The target is a YecA family protein from Myxococcia.

Target sequence, possibly a single domain: MIKIPPHKKTAPATQYQEVVVHLQQLPNAMGVSMLHGFLTGIALGPASVLSKPWLADALGLPPDTDIPDAAKRAVESAIDELTDQFQNGQLHHVLRNWNGQSVYTLQQWGQGFVKAYQLATQDWDARCQQDLGIRDAVNQLKALSDPNTYANLISNSEQLTHDQLYALHKRTPSLIDKLVAAIPMEEPEEDLNALKTP

Starting nanobody, numbered sequentially along the chain: EVQLVESGGGLVQPGGSLRLSCAASGYSFSIYTMGWYRQAPGKGREFVAAIRFFNRTKYADSVKGRFTISRDNSKNTVYLQMNSLRAEDTAVYYCAAADKYIDDTAYWGQGTQVTVSS

Structure prediction before any mutation:
């Protein structure tokens, strides 16, 4: 088991963790680490992810389910906290160790990111084809999410060694920062059909 | 219920600037895609700009480089900074909020008039 030491906080990053604990009343909702990776992937992803049932997916609910107001408010609070962390360059700080289970924390973060990627696979693949820095970071996050499946994206082997996996965990914060820096804040003009006219 | 109230419209000369505000009440609007549309007399409503969480933005080609959308979540407010205004920017500007998979309802403000005239 690979552990990442917790970072000392100077701000209320634990508010995200407190909010997400309330969502665990839904038995299939994403946990703290997976939801962080998922929401990060949605936010950095192509706008086409927003045409998919991402909120129901985060909560482990069927795609046509009416979402309870309390769950909507909890996800809103989680997004507000993540937005603050993003703007302060501290997005990776919420990946702190939780009761000594750091391996599951980072792997689950990667799994959440990949789930968001999969909501917009074609547009993400196009980005990766056009920007090799983005492709490299995404491939490493995929390997973080499932090393047994994705090791060959970042090595010449079907498996990562212990040293390679440890190094991958250690560089994960910088991979997140690379994606933040490389993905433009201004998106191409695309369909905003989610905004209905009166 | 989400309510949106626009302000900051007015009369301005070509080349001038205005800043529109859209105050939201109700839920935190941070998960909605917030946007500005405009409608000139006798024309359909057209997209101007949008902002979504993590402050990702989109602009119509006709306003790129001149208009800037931003948001302040602590005030539940979205802004449209309009610079280098032209006569063709004359319209009623509407604030909107929607996301199909959060709330299958689009919310619209009442609009604020922007007039660009000599």
């Amino acid at each position: 088991m690979i552990k990442i030491p917790p970072h000392k906080k100077t701000a209320p990053a634990t508010q995200y963790q407190e909010v997400v604990v309330h969502l665990q009343q839904l038995p299939n909702a994403m946990g703290v680490s997976m939801l962080h990776g998922f929401l990060t992937g949605i936010a950095l992803g192509p706008a086409s992810v927003l045409s998919k049932p991402w909120l129901a997916d985060a909560l482990g609910l069927p795609p046509d389910t009416d979402i309870p107001d309390a769950a909507k408010r909890a996800v809103e609070s989680a997004i507000d906290e993540l937005t603050d962390q993003f703007q302060n360059g501290q997005l990776h700080h919420v990946l702190r160790n939780w009761n000594g289970q750091s391996v599951y924390t980072l792997q689950q973060w990667g799994q959440g990111f990949v789930k968001a990627y999969q909501l917009a696979t074609q547009d993400w693949d196009a980005r990766c084809q056009q920007d090799l820095g983005i492709r490299d970071a995404v491939n490493q996050l995929k390997a973080l999410s499932d090393p047994n499946t994705y090791a060959n994206l970042i090595s010449n082997s079907e498996q990562l060694t212990h040293d390679q996996l440890y190094a991958l965990h250690k560089r994960t914060p910088s991979l997140i920062d690379k994606l933040v820096a490389a993905i433009p804040m201004e998106e191409p003009e695309e369909d905003l059909n989610a905004l209905k006219t009166p | 219920e989400v309510q949106l109230v626009e302000s900051g419209g007015g009369l301005v000369q070509p080349g001038g600037s205005l800043r529109l505000s859209c105050a939201a009440s109700g839920y935190s609007f941070s998960i909605y895609t917030m946007g500005w549309y405009r409608q000139a007399p006798g024309k359909g409503r057209e997209f101007v700009a949008a902002i979504r969480f993590f402050n990702r933005t989109k602009y119509a080609d006709s306003v790129k480089g001149r208009f800037t959308i931003s948001r302040d979540n602590s005030k539940n407010t979205v802004y449209l900074q309009m610079n280098s205004l032209r006569a063709e920017d004359t319209a009623v500007y509407y604030c909107a909020a929607a996301d199909k998979y959060i709330d299958d309802t689009a919310y619209w403000g009442q609009g604020t008039q922007v007039t660009v005239s000599s």

All structures and outcomes here are computed rather than measured, and real binding may differ.

Trial 1 combines I31E, T33G and A96Y. In the nanobody's CDR1, Ile31 rests against the target's Glu76 and Ile79, and Thr33 grazes Leu50 and Leu195. Ala96 of CDR3 also brushes Leu195. Predicted binding is much weaker, and the variant cannot be placed reliably. A carboxylate beside the target's Glu76 may be repelled, but any of the substitutions could be responsible.

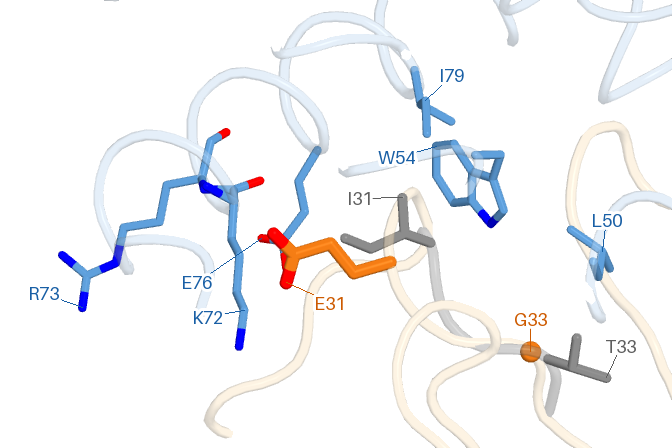
I31E and T33G laid onto the parent's pose near the target's Leu50, Glu76 and Ile79, with old side chains gray, new ones orange and target residues blue. Here and below, any dashes link polar atoms that lie close in one sampled model; the text follows the consensus of the predictions, so the two can differ.

Trial 2 makes R52N in CDR2. Arg52 hydrogen bonds to the target's backbone at Ile42 and Gly45, lies against Leu50 and forms a salt bridge with Glu187. The substitution is computed to be highly unfavorable. No dependable pose emerges, probably because asparagine is too short to reach the same backbone groups and carries no charge.

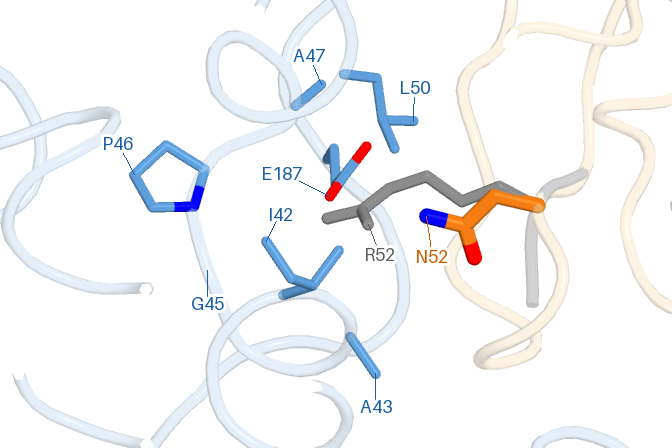
R52N laid onto the parent's pose near the target's Ile42, Gly45, Leu50 and Glu187.

Trial 3 tests R56W, also in CDR2. Arg56 hydrogen bonds to the target's backbone at Ala43, Leu44, Gly45 and Pro184, touches Met185 and pairs with Glu187, although the like-charged Arg127 is close. With tryptophan, predicted binding is far weaker and the pose uncertain. A rigid indole with one hydrogen bond donor presumably cannot replace the fan of donors that arginine offers to backbone carbonyls.

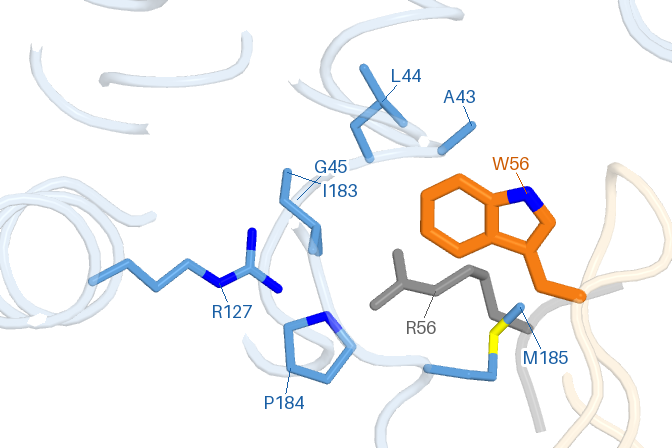
R56W beside the target's Ala43, Leu44, Gly45, Arg127 and Pro184.

In trial 4, D104R reverses the charge of a CDR3 aspartate that forms a salt bridge with the target's Lys196. Predicted binding is weaker. The model settles on no clear arrangement, and repulsion between the new arginine and that lysine is a plausible cause.

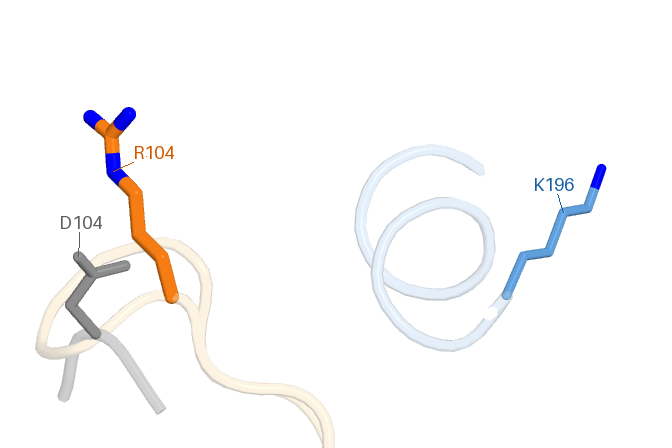
D104R beside the target's Lys196.

Trial 5 introduces F54L in CDR2, where Phe54 sits among the target's Ala43, Leu82, Thr83, Phe86 and Leu91. The change is computed to be unfavorable, and the pose is left in doubt. Leucine keeps the hydrophobic character, but in this parent it may fill the patch less well than the ring.

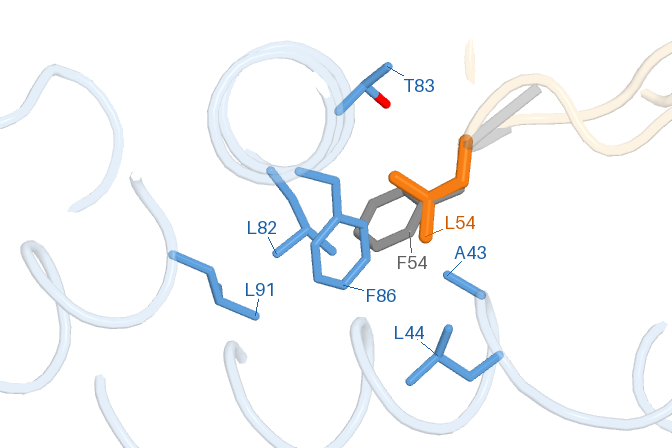
F54L among the target's Ala43, Leu82, Thr83, Phe86 and Leu91.

Trial 6 makes F53G at the neighboring position, whose ring nestles against the target's Ile42, Ala43, Trp54 and Ile79. Much weaker binding is predicted, with no trustworthy pose. Glycine probably leaves this hydrophobic surface uncovered and also loosens CDR2.

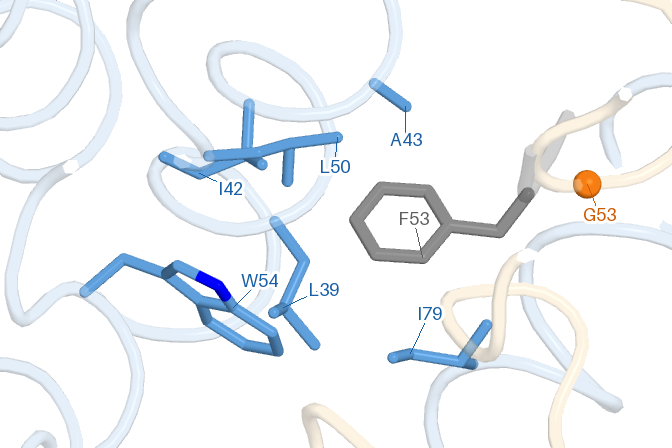
F53G laid onto the parent's pose near the target's Ile42, Ala43, Trp54 and Ile79.

Trial 7 applies I31L to the CDR1 isoleucine lying against the target's Glu76 and Ile79. Predicted binding is stronger, and this variant becomes the parent. Leu31 keeps the Glu76 contact, while the nanobody's Phe54 now reaches the target's Leu39 and Ile79. The nanobody's Tyr37 and Phe47 lose their contacts with Leu195 and Glu189, and its Asp104 salt bridge disappears, so that bridge seems dispensable. Moving the side chain's branch away from the backbone may help the loops settle, though the contacts alone do not explain the gain.

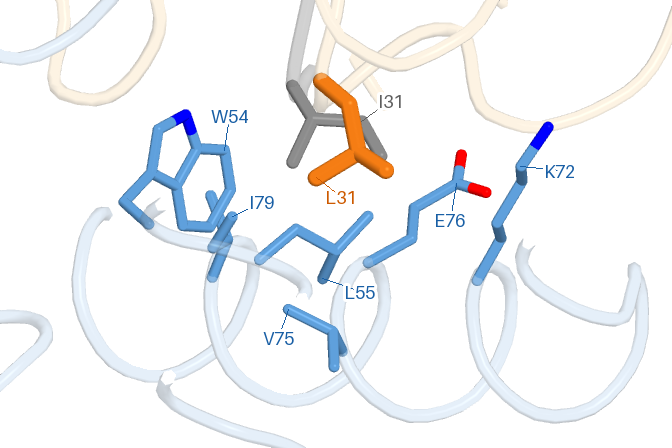
I31L beside the target's Leu55, Lys72, Val75, Glu76 and Ile79.

Trial 8 combines S28A, F54L and A98M. Ser28 of CDR1 skims the target's Lys72 and Glu76, Phe54 touches Leu39, Ala43, Ile79, Leu82, Thr83 and Phe86, and Ala98 of CDR3 meets Leu195. The combination is computed to be highly favorable, and all three substitutions are carried forward. The backbone of Ala28 hydrogen bonds to Glu76, Leu54 retains Ala43, Leu82, Thr83 and Phe86, and Met98 reaches Pro188. Elsewhere, the nanobody's Leu31 gains Val75, and its Arg56 trades a backbone hydrogen bond at Ala43 for one at Val180. No single substitution can take the credit. Since F54L alone was computed to be unfavorable in trial 5, its effect may depend on the surrounding residues, or the other changes may outweigh it.

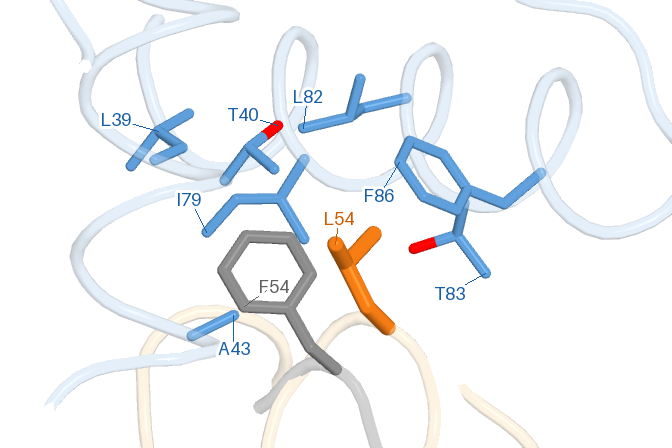
F54L among the target's Leu39, Ala43, Ile79, Leu82, Thr83 and Phe86.

In trial 9, K58R exchanges one basic residue for another in CDR2, where Lys58 runs along the target's Met185, Glu186 and Glu187. Predicted binding is weaker. Arginine touches the same residues, so the contacts do not account for the difference.

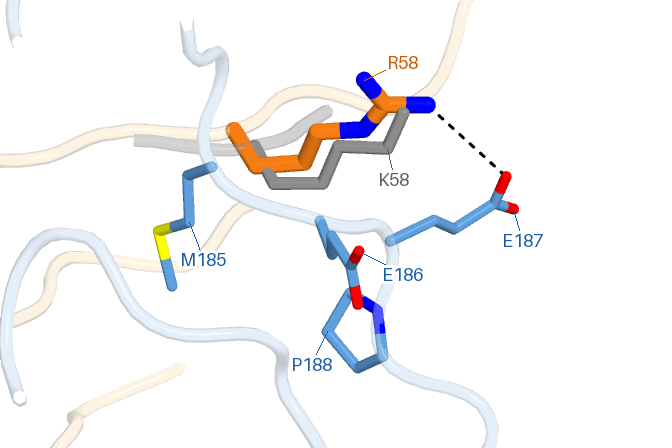
K58R along the target's Met185, Glu186, Glu187 and Pro188.

Trial 10 makes the same exchange in CDR3 with K100R. Lys100 has only a glancing contact with the target's Leu50. The substitution is computed to be strongly unfavorable, and no reliable pose is found. So faint an original contact offers no explanation, although the broader guanidinium group might disturb the loop.

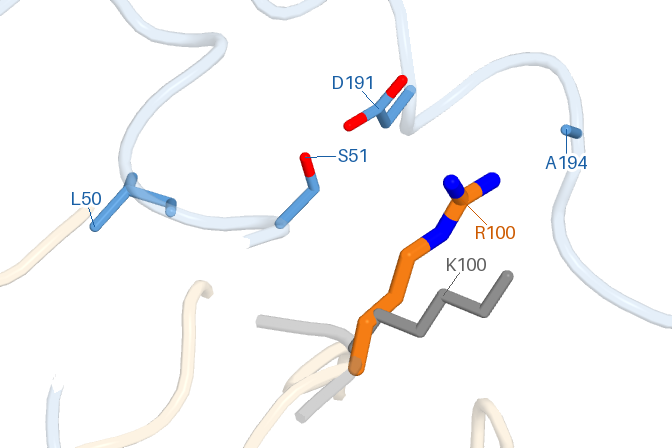
K100R near the target's Leu50, Ser51, Asp191 and Ala194.

Trial 11 joins F53T with two reversions, L54F and M98A. Phe53 covers the target's Leu39, Ile42, Ala43, Trp54 and Ile79, Leu54 occupies the patch around Phe86, and Met98 touches Pro188. Predicted binding is far weaker, and the placement is unresolved. Loss of the ring at position 53 is a likely contributor, as in trial 6, but the reversions may also matter.

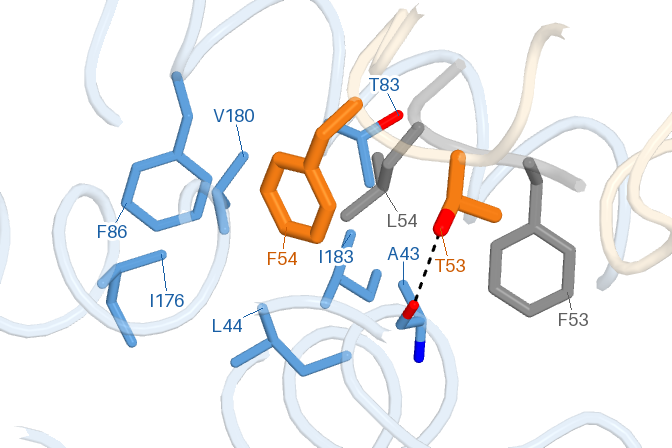
L54F and F53T near the target's Ala43, Leu44, Thr83 and Phe86.

Trial 12 tests A106G in CDR3, where alanine just brushes the target's Leu195 and Lys196. Stronger binding is predicted, and the variant becomes the parent. Gly106 forms a main-chain hydrogen bond with the backbone of Lys196. In the same loop, Asp99 gains contact with the target's Leu50 and a backbone hydrogen bond to Glu190, while Tyr101 bonds to the backbone of Ser51. Removing the methyl group probably lets CDR3 bend and approach the target more closely.

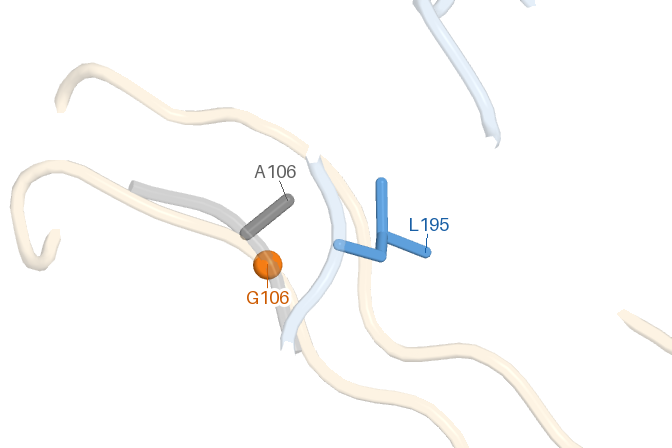
A106G beside the target's Leu195.

Trial 13 brings together L31R, A50V and D99Y. Leu31 now lies against the target's Leu55, Lys72, Val75 and Glu76, and Ala50 of CDR2 touches Pro188. Asp99 contacts Leu50 and hydrogen bonds to Trp54 and, through its backbone, Glu190. The set is computed to be very unfavorable and yields no credible pose. Each new side chain is larger, and Arg31 brings a charge to a partly hydrophobic site, so crowding or burial of charge could be responsible.

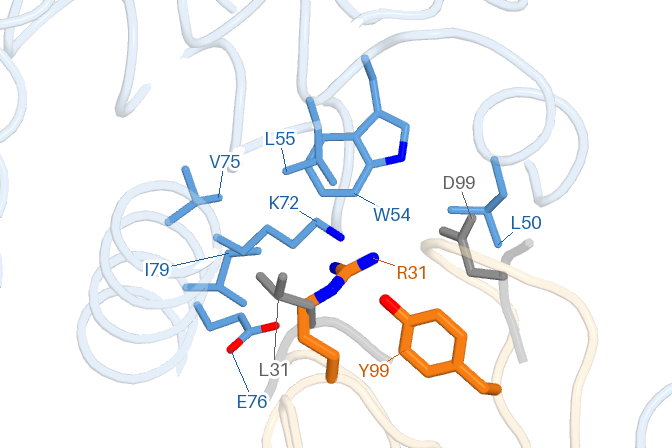
L31R and D99Y near the target's Leu50, Trp54, Leu55, Lys72, Val75 and Glu76.

Trial 14 combines L31P, F53V and M98R. Leu31 and Phe53 cover the target's helical surface around Val75 and Ile79, while Met98 touches Pro188 and Glu190. Predicted binding is much weaker, and the nanobody's position is uncertain. Proline may distort CDR1, valine offers less surface than phenylalanine, and arginine adds a charge, but their effects cannot be separated.

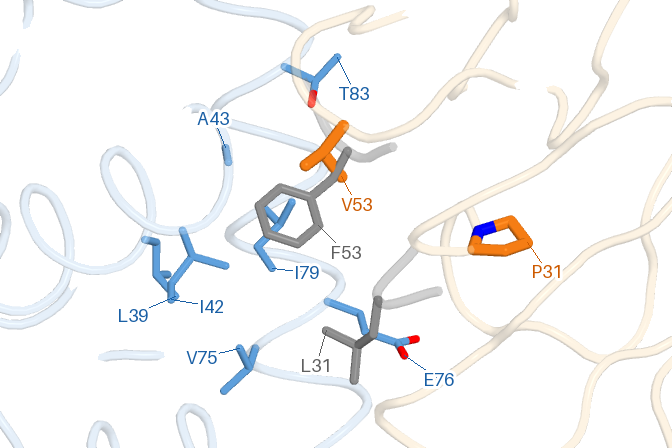
F53V and L31P near the target's Leu39, Ile42, Ala43, Val75, Glu76 and Ile79.

In trial 15, G106Y replaces the CDR3 glycine whose backbone bonds to the target's Lys196. The computed effect is strongly unfavorable. Tyr106 instead hydrogen bonds to the backbone of Glu189 and leans on Glu190, while the nanobody loses the bonds from Asp99 to Glu190 and from Tyr101 to Ser51. These were gained with glycine, which suggests that room for the backbone matters more here than new side-chain contacts.

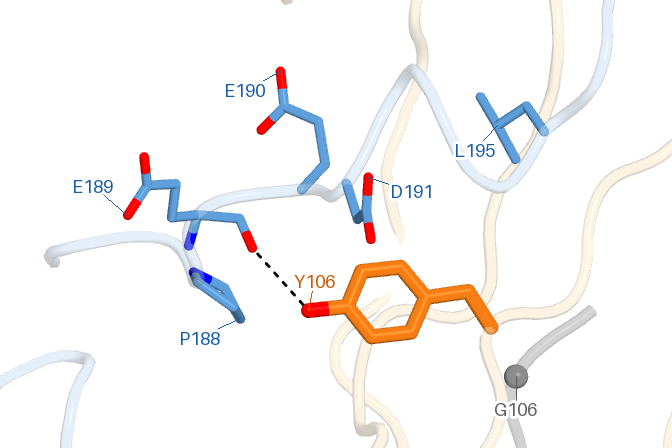
G106Y beside the target's Pro188, Glu189, Glu190 and Leu195.

Trial 16 makes T57I, A97I and D103N. Thr57 of CDR2 grazes the target's Met185. In CDR3, Ala97 grazes Leu195 and Asp103 forms a salt bridge with Lys72. Far weaker binding is predicted. The pose shifts, Ile57 still only skims Met185, and neither Ile97 nor Asn103 holds a steady target contact. The nanobody's Ser30 also loses its bonds to Glu76. Neutralizing Asp103 may release an anchor, though the added bulk could equally drive the shift.

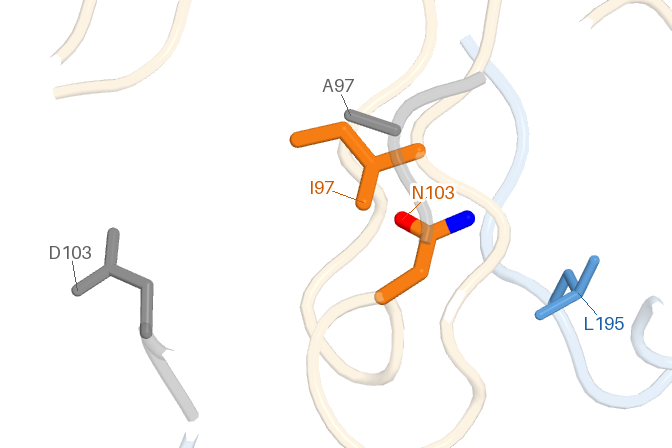
D103N and A97I, with the old binder laid onto the new pose and the target's Leu195 drawn.

Trial 17 combines Y27T, A28K and M98P. In CDR1, Tyr27 lies against the target's Arg73 and Ala28 against Lys72, while Met98 of CDR3 meets Pro188 and Glu190. Predicted binding is much weaker, and the pose moves. Lys28 touches Glu76 and forms a salt bridge with Asp80, but Thr27 and Pro98 make only faint contacts, and the nanobody's Phe29 and Ser30 lose their hydrogen bonds to Glu76. The new charge pair apparently cannot make up for the combined disruption.

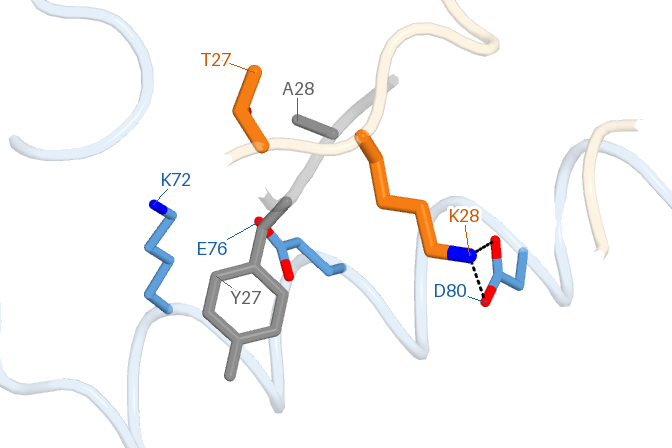
A28K and Y27T near the target's Lys72, Glu76 and Asp80, with the old binder laid onto the new pose.

The best design overall comes from trial 12 and carries S28A, I31L, F54L, A98M and A106G. Its interface is modelled with confidence, and its predicted binding is much stronger than that of the starting nanobody.

Final sequence: EVQLVESGGGLVQPGGSLRLSCAASGYAFSLYTMGWYRQAPGKGREFVAAIRFLNRTKYADSVKGRFTISRDNSKNTVYLQMNSLRAEDTAVYYCAAMDKYIDDTGYWGQGTQVTVSS

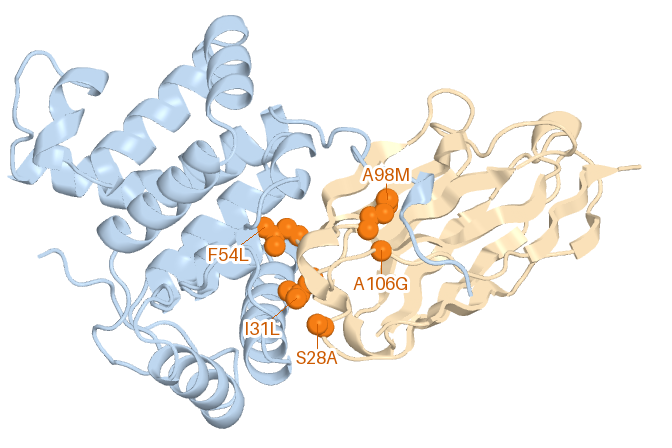
The whole final complex, with the target pale blue, the nanobody pale orange and side chains that differ from the start as orange spheres.

The predictions favor a binder that covers this target's hydrophobic helical surface and hydrogen bonds to its exposed backbone. In CDR2, that means phenylalanine at position 53 against the target's Ile42, Ala43, Trp54 and Ile79, and a hydrophobic residue at 54 near Phe86, with leucine or phenylalanine suited to different parents. Arginines at 52 and 56 supply the reach and donors for the target's backbone, at Ile42 and Gly45 and at Val180 and Ile183 respectively. In CDR1, leucine is preferred at 31, beside Ser30 and its hydrogen bonds to the target's Glu76 and Asp80. In CDR3, glycine at 106 allows backbone pairing with the target's Lys196, and aspartates at 99 and 103 engage Trp54 and Lys72. Those aspartates, like Ala28 and Met98, have support only from contacts and combined substitutions.

The predictions argue against shrinking the nanobody's Phe53, replacing its Arg52 or Arg56, adding bulk at 106 or placing a positive charge at 104. Charge or proline at 31 is also suspect, though tested only in combinations. Even arginine for lysine, at 58 or 100, is computed to be unfavorable.